Researcher: The target is the SSB domain of Staphylococcus aureus single-stranded DNA-binding protein: MLNRTILVGRLTRDPELRTTQSGVNVASFTLAVNRTFTNAQGEREADFINIIVFKKQAENVNKYLSKGSLAGVDGRLQTRNYENKEGQRVYVTEVVADSIQFLE

The starting antibody Fv, numbered sequentially along each chain, is: VH: QVQLVQSGAEVKKPGASVKVSCKGSGYTFTDSRIHWVRQAPGQRLEWIGEIHPKKAAPYYNQKFKGRVTLTVDISASTAYMELSSLRSEDTAVYYCARFHYDLDTGVLKSVWGQGTLVTVSS VL: DVVMTQSPLSLPVTPGEPASISCRSSQSRSPIFAILLLNWYLQKPGQSPQLLIYGASNRASGVPDRFSGSGSGTDFTLKISRVEAEDVGVYYCMQKLDLTLTFGQGTKVEIK

Modelled complex:
């Protein structure tokens, strides 16, 4: 039913661009999202959220964003899983972006 | 602290080109985009394009695509805007600008160059 | 293409009285980010633009508290609670959307 994720943060490194077998561009990056509060030790922690974006926006992300860029992400949570080389089932949660806004 | 210092005024004839420089200081030049904005006499501010020095990948207002070239010289901490095939309506003050959010303070800093008058006259 | 429409375009004021300027964006890709992307600038005669309000409602450093901004979605307002002589100039709203910056037409504020 309802699945919406809205984030503002900075890229932890340059985006990665790849192309699927069907020719669709996919860009991926990790967004560091600061928490709005400090912990008991006075430190402001961050959440590191994996972002996937497709098609034209993937091209724009790869071309115009880099490590440290400030971006807004409007998308949805998506889970997937795969079997690694050791035969283990690995589960991944990521945000599939509907919209990326370049904030700087 | 943070400054953008532009090259001096220029007078050009129609059909010529002009190249305006914008030297940044007081910050790490490769960390921020440089935007270019112009203002014809009595007119609104008009965005020309932007360039991120680290990616060196300019993005242009479609109105100017084909006539404008944005470049950077990282070693000189300087951005350049070149406008070709000048017309009288290109007479304007040309500005460079930097926008940066300081996440520690939550404050947006907006720094503009002093402007460069480009006059195009026959 | 995004269009930013300001109203009024000319605003003669008496010092000490309030002033209000509106700005409308023709579209917004995400309403939540529209607030973060809406800035107000003052350009005094002969000067570069200077930031007044960012993120629709946050005063820039050194800006007097008689300036305030509000709004969301596509409709934004700048208010001056009591206009001072030093407030004359042209006020611009600006929004960044899809890599582009778009300015309103400007509102010329002058003492009558």
């Amino acid at each position: 039913m309802l699945n919406r994720t809205i984030l503002v943060g900075r890229l932890t490194r340059d985006p990665e661009l790849r192309t699927t077998q069907s020719g669709v561009n996919v860009a991926s990056f990790t967004l560091a999202v600061n928490r709005t509060f400090t912990n008991a030790q006075g430190e402001r922690e961050a959440d590191f959220i994996n972002i996937i974006v497709f098609k034209k926006q993937a091209e724009n992300v790869n071309k115009y964003l880099s490590k440290g860029s400030l971006a807004g992400v409007d998308g949805r949570l998506q889970t997937r899983n795969y079997e690694n080389k050791e035969g283990q089932r690995v589960y991944v949660t990521e945000v599939v972006a509907d919209s990326i806004q370049f904030l700087e | 602290q943070v400054q953008l210092v532009q090259s001096g005024a220029e007078v050009k004839k129609p059909g010529a080109s002009v190249k305006v420089s914008c030297k940044g200081s007081g910050y790490t030049f490769t960390d921020s985009r440089i935007h270019w904005v112009r203002q014809a006499p009595g007119q609104r501010l008009e965005w020309i394009g932007e360039i991120h020095p680290k990616k060196a990948a300019p993005y242009y207002n479609q109105k100017f695509k084909g006539r404008v070239t944005l470049t950077v010289d990282i070693s000189a901490s300087t951005a350049y805007m070149e406008l070709s095939s000048l017309r009288s309506e290109d007479t304007a003050v040309y500005y460079c600008a930097r926008f940066h959010y300081d996440l520690d303070t939550g404050v947006l800093k907006s720094v503009w160059g002093q402007g460069t008058l480009v006059t195009v006259s026959s | 293409d995004v269009v930013m429409t300001q109203s009024p375009l000319s605003l003669p004021v008496t010092p000490g009285e309030p002033a209000s300027i509106s700005c409308r964006s023709s579209q917004s890709r995400s309403p939540i980010f529209a607030i973060l992307l809406l800035n107000w600038y003052l350009q005094k005669p002969g000067q570069s633009p200077q930031l007044l309000i960012y993120g629709a409602s946050n005063r820039a450093s050194g800006v007097p508290d008689r300036f305030s901004g509000s709004g969301s979605g596509t409709d934004f307002t700048l208010k001056i609670s009591r206009v001072e002589a030093e407030d004359v100039g042209v006020y611009y709203c600006m929004q960044k959307l899809d890599l582009t910056l778009t300015f309103g037409q400007g509102t010329k504020v002058e003492i009558k």

Modeller: All structures and binding changes here are computed predictions, not measurements.

Researcher: The first variant combines VH His52 to Asn, VH His100 to Arg and VL Asp98 to Gln. On the target, the old residues respectively graze Ser66, hydrogen-bond to Glu104 and graze Gln101. Is affinity enhanced?

Modeller: Yes, predicted affinity is greatly enhanced, making this the template, our running best. VH Asn52 hydrogen-bonds to target Ser66 and the Tyr64 backbone. VH Arg100 forms a salt bridge with target Glu104 and rests against Arg10 despite their like charges. VL Gln98 hydrogen-bonds to target Ile100 and Gln101. The added polar contacts probably help, but no single substitution can be credited.

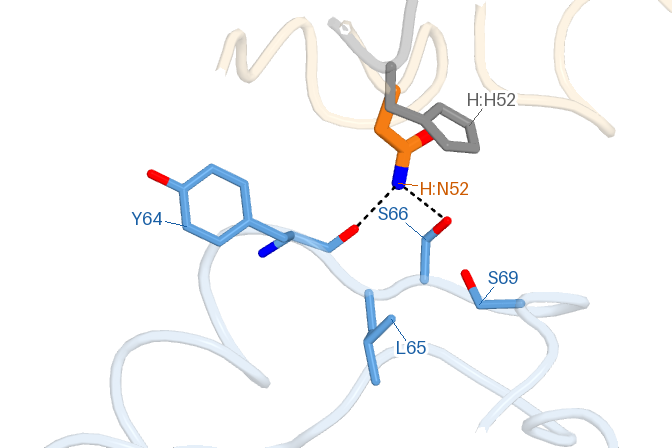
VH His52 to Asn, old side chain gray and new orange, with target Tyr64, Leu65, Ser66 and Ser69 in blue. In every panel, a dashed line is a polar contact in that particular model; the text follows the consensus of the predictions, so the two can differ.

Researcher: VL Leu99 lies against target Tyr64 and Phe102. How does Leu99 to Thr alter the interaction?

Modeller: The predicted interaction is diminished. Threonine keeps only the Phe102 contact, and VL Gln98 loses its bond to target Ile100. A shorter, more polar side chain probably covers the aromatic pair less well.

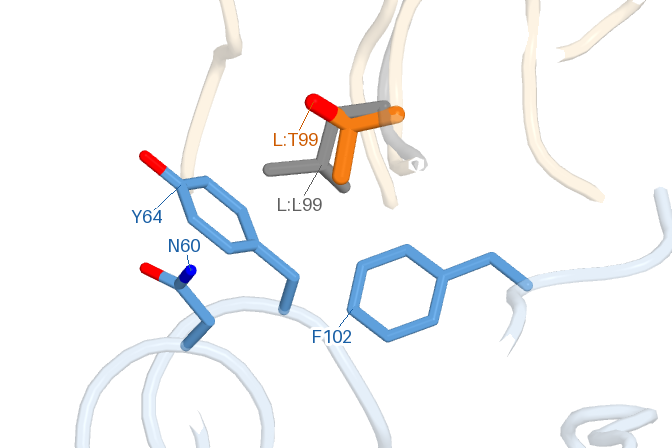
VL Leu99 to Thr, with target Asn60, Tyr64 and Phe102.

Researcher: VH Asn52 bonds to target Tyr64 and Ser66. Where does Asn52 to Trp rank?

Modeller: Below the template in predicted binding. Tryptophan still bonds to Ser66 but loses the Tyr64 backbone, and neighbouring contacts loosen, suggesting it is too bulky here.

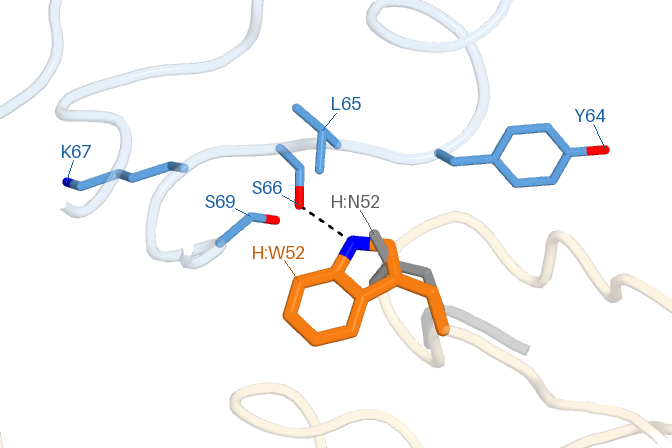
VH Asn52 to Trp, with target Tyr64, Ser66 and Lys67.

Researcher: VH Lys55 bonds to the target's Asn62 backbone and leans on Ser66. Might Lys55 to Leu bind more poorly?

Modeller: Yes, far poorer binding is expected. Leucine meets target Lys63 instead, the pose shifts, and VH Asn52 loses both its original hydrogen bonds. Lysine's polar tip may anchor this loop.

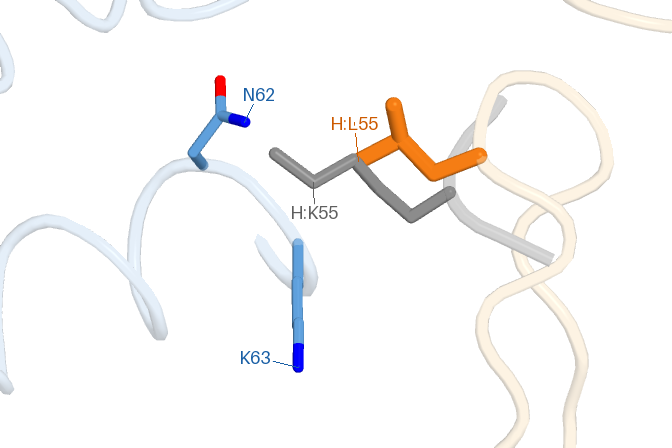
VH Lys55 to Leu near target Asn62 and Lys63, with the old binder overlaid on the new pose.

Researcher: VH Arg33 bonds to the target's Tyr64 backbone. True or false: Arg33 to Val weakens binding.

Modeller: False; predicted binding is slightly better, and this becomes the template. Valine only brushes target Glu104, so the contacts do not explain the gain.

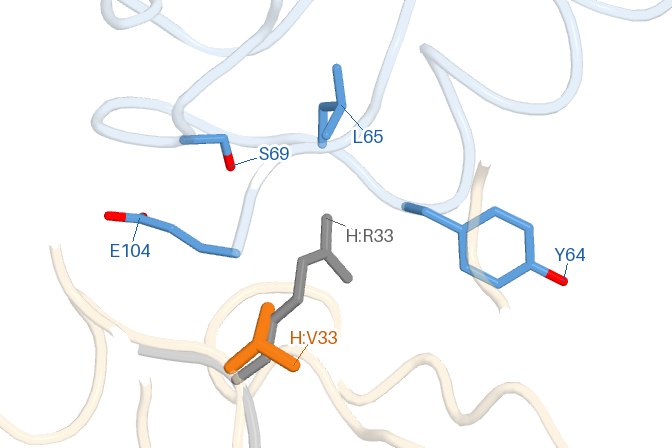
VH Arg33 to Val, with target Tyr64 and Glu104.

Researcher: Next come VH Asp31 to Ser, VH Arg100 to His and VL Lys96 to Arg. Asp31 has no stable contact, Arg100 meets target Arg10, and Lys96 contacts target Phe102 and Glu104, bonding to the latter's backbone. Is affinity enhanced?

Modeller: No, predicted affinity is diminished. VH Ser31 stays unengaged, VH His100 bonds to target Arg10 and Glu104, and VL Arg96 bonds to the target's Phe102 and Glu104 backbones. VL Gln98 loses its bond to target Ile100, but the contacts single out no cause.

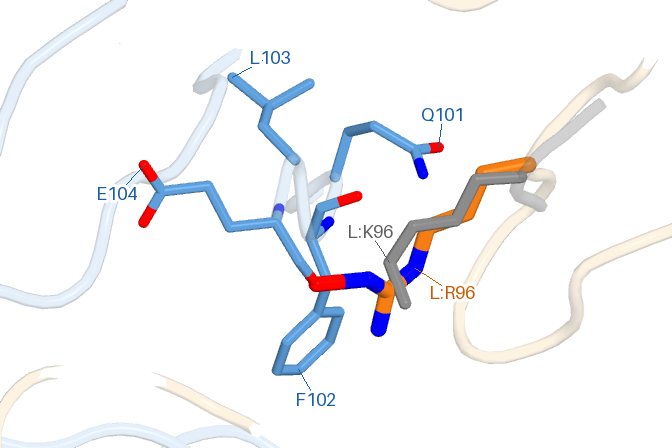
VL Lys96 to Arg, with target Gln101 through Glu104.

Researcher: VH Phe99 skims target Glu104. What does Phe99 to Lys do to the interaction?

Modeller: It leaves the predicted interaction essentially unaltered, so the template stays. Lysine settles against Glu104 without forming a salt bridge, which may be why the charge adds little.

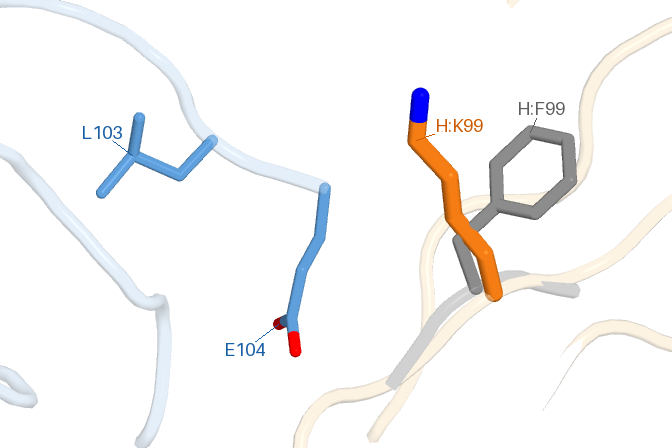
VH Phe99 to Lys, with target Leu103 and Glu104.

Researcher: How does VL Lys96 to Arg rank alone, at that contact with target Phe102 and Glu104?

Modeller: Level with the template in predicted binding, and it is not kept. Arginine preserves the Phe102 packing and Glu104 backbone bond, so either long, positive side chain seems to serve.

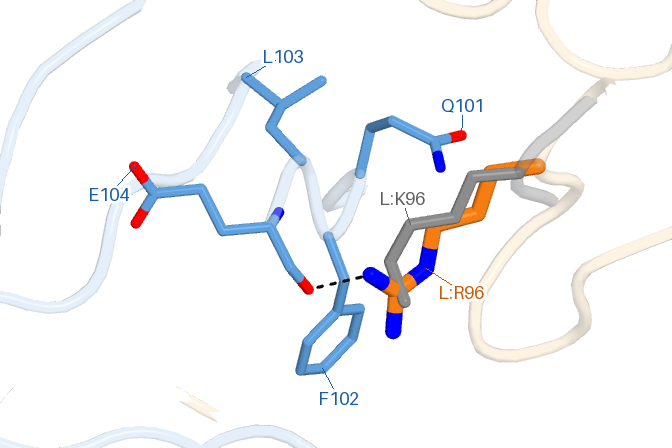
VL Lys96 to Arg, with target Phe102 and Glu104.

Researcher: Take VH Phe99 to Leu, VH Arg100 to His and VL Leu37 to Gly. On the target, the old residues respectively skim Glu104, press on Arg10 and graze Gln101. Might binding be poorer?

Modeller: No, similar binding is expected, and the template stands. VH Leu99 packs against target Glu104, VH His100 brushes target Arg10 and Glu104, and VL Gly37 makes no lasting contact. Small gains and losses may cancel.

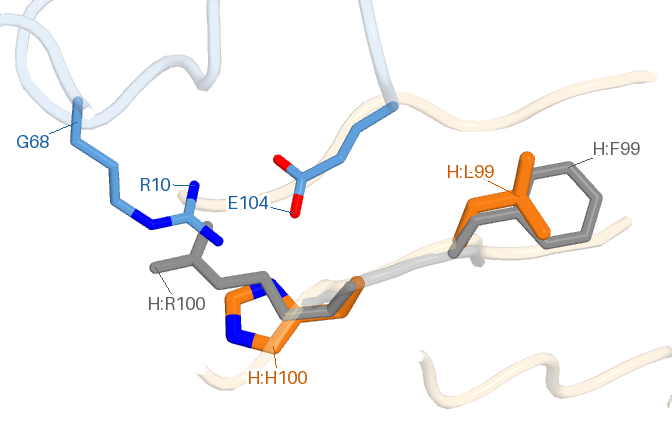
VH Arg100 to His and Phe99 to Leu, with target Arg10, Gly68 and Glu104.

Researcher: Return to VL Lys96, against target Phe102 and Glu104. True or false: Lys96 to Tyr weakens binding.

Modeller: True, predicted binding is far weaker. Tyrosine keeps those contacts and adds target Leu103, so its packing does not explain the drop. Since arginine is tolerated, losing the positive charge near Glu104 or introducing a rigid ring may be responsible.

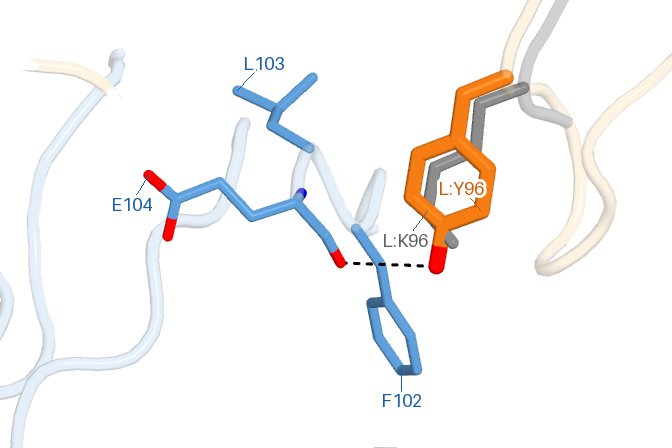
VL Lys96 to Tyr, with target Phe102, Leu103 and Glu104.

Researcher: Consider VH Lys54 to Glu, VL Phe33 to Ala and VL Leu97 to Gln. Lys54 contacts target Ser66 and the Lys67 backbone; Phe33 covers target Ile6, Val8, Gly72 through Asp74, and Gln101; Leu97 grazes that same glutamine. Is affinity enhanced?

Modeller: No, predicted affinity is comparable, and none is kept. VH Glu54 retains target Ser66, VL Ala33 retains only target Gln101, and VL Gln97 is unengaged. VL Ile32 picks up target Gly72 and Val73, perhaps compensating for the missing ring.

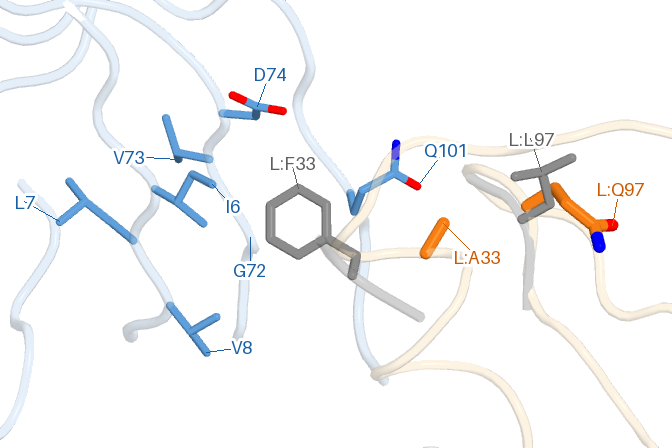
VL Phe33 to Ala and Leu97 to Gln, with target Ile6, Val8, Gly72 through Asp74, and Gln101.

Researcher: VL Gln98 bonds to target Ile100 and Gln101. How does Gln98 to Leu alter the interaction?

Modeller: The modelled interaction is about as strong, so glutamine stays. Leucine trades those bonds for packing on target Phe102, apparently an even exchange.

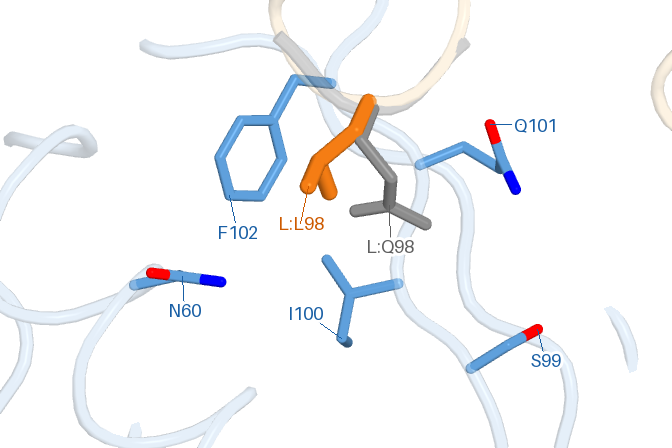
VL Gln98 to Leu, with target Ile100, Gln101 and Phe102.

Researcher: VL Ile35 has no stable contact, and VL Leu37 grazes target Gln101. Where does Ile35 to Ala with Leu37 to Ala rank?

Modeller: Slightly above the template in predicted binding, so both carry forward. Neither alanine adds contacts, although VH Tyr101 gains packing on target Glu104 and the VL Lys96 backbone bonds to target Gln101. Other contacts are lost, and the benefit is probably indirect.

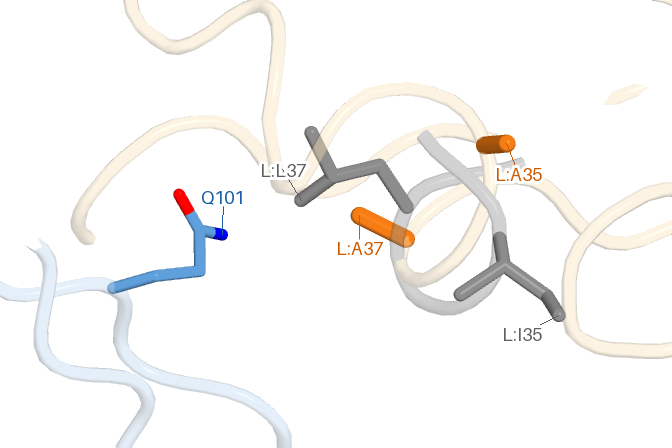
VL Ile35 to Ala and Leu37 to Ala, with target Gln101.

Researcher: Now combine VH Lys55 to Gln, VL Lys96 to Tyr and VL Gln98 to Trp. Lys55 contacts target Asn62 and Ser66; Lys96 contacts target Gln101, Phe102 and Glu104; Gln98 now only brushes target Gln57 and Ile100 through Phe102. Might binding be poorer?

Modeller: Yes, far poorer binding is expected. Yet VH Gln55 bonds to the target's Asn62 and Leu65 backbones, VL Tyr96 adds target Leu103, and VL Trp98 covers target Gln57, Asn60, Ile100 and Phe102. The tyrosine is the likely liability, given its effect alone, though the others may contribute.

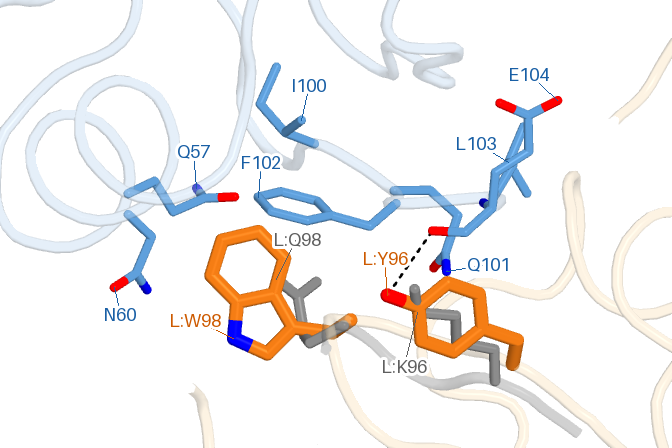
VL Lys96 to Tyr and Gln98 to Trp, with target Gln57, Asn60 and Ile100 through Glu104.

Researcher: VH Lys54 rests on target Ser66, VH Gly106 is unengaged, and VL Leu97 grazes target Gln101. True or false: Lys54 to Arg, Gly106 to Arg and Leu97 to Gly together weaken binding.

Modeller: False; predicted binding is about the same, and the template holds. VH Arg54 forms a salt bridge with target Asp14, VH Arg106 skims target Asn34 through Thr36, and the VL Gly97 backbone bonds to target Gln101. VH Arg100 loses its bridge to target Glu104, possibly offsetting these gains.

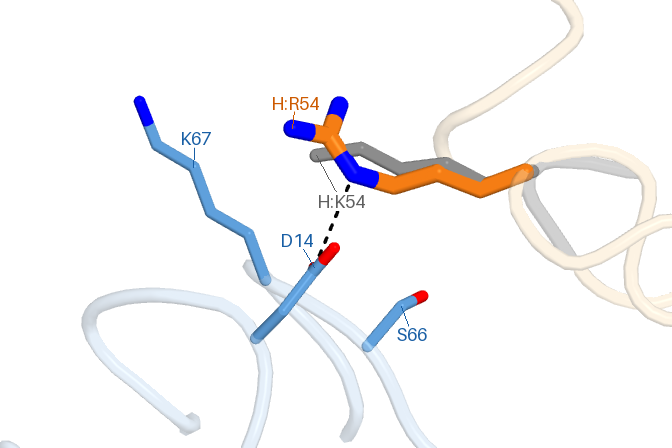
VH Lys54 to Arg, with target Asp14, Ser66 and Lys67.

Researcher: VH Ala57 sits against target Lys63 and Tyr64, while VL Gln98 brushes target Gln57 and Ile100 through Phe102. Does Ala57 to Ile with Gln98 to Val enhance affinity?

Modeller: No, predicted affinity is comparable, and neither is kept. Isoleucine meets the same partners, and valine bonds to target Gln101 and Phe102 through its own backbone, so the new side chains seem to add little.

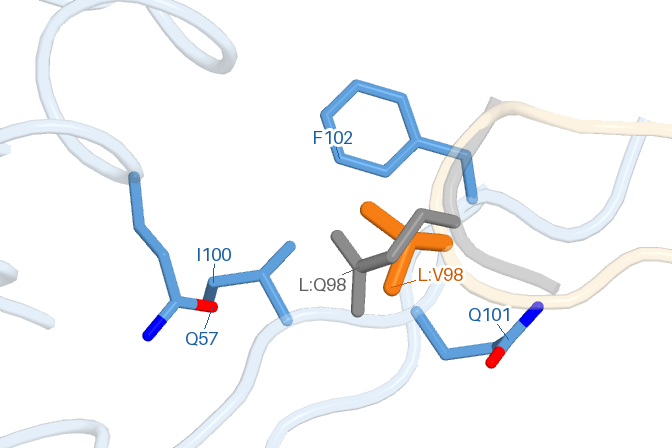
VL Gln98 to Val, with target Gln57 and Ile100 through Phe102.

Researcher: Which design is best overall?

Modeller: The one carrying VH His52 to Asn, His100 to Arg and Arg33 to Val, with VL Asp98 to Gln, Ile35 to Ala and Leu37 to Ala. It is predicted to bind far better than the start, with a confidently modelled interface: VH: QVQLVQSGAEVKKPGASVKVSCKGSGYTFTDSVIHWVRQAPGQRLEWIGEINPKKAAPYYNQKFKGRVTLTVDISASTAYMELSSLRSEDTAVYYCARFRYDLDTGVLKSVWGQGTLVTVSS VL: DVVMTQSPLSLPVTPGEPASISCRSSQSRSPIFAALALNWYLQKPGQSPQLLIYGASNRASGVPDRFSGSGSGTDFTLKISRVEAEDVGVYYCMQKLQLTLTFGQGTKVEIK

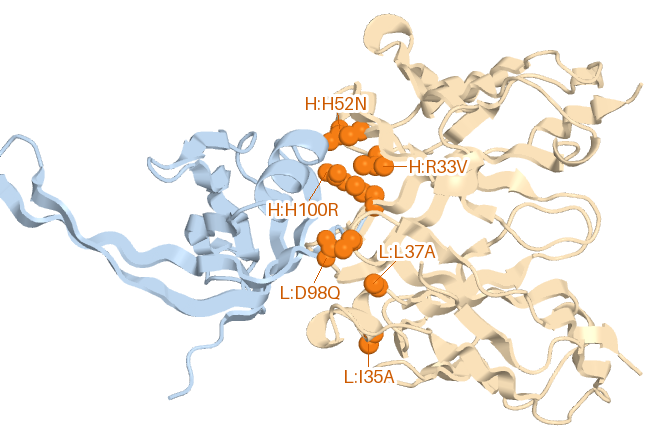
The final complex, target pale blue and binder pale orange, with side chains that differ from the start as orange spheres.

Researcher: What does this target want from a binder?

Modeller: The predictions favor hydrogen-bond donors along target Asn62 through Ser66: compact asparagine at VH 52 and lysine at VH 55. They favor hydrophobic leucine at VL 99 against target Tyr64 and Phe102, and a long, positive side chain at VL 96 beside target Glu104. VH Arg100 and Tyr101 engage target Arg10 and Glu104, while VL Ile32 and Phe33 cover the target's strands around Ile6, though no variant isolates their contributions. VL 98 and VH 99 are more permissive, and smaller residues at VH 33 and jointly at VL 35 and 37 are slightly favored.

The predictions argue against tryptophan at VH 52, leucine at VH 55, threonine at VL 99 and tyrosine at VL 96. Extra packing alone does not reliably improve predicted binding.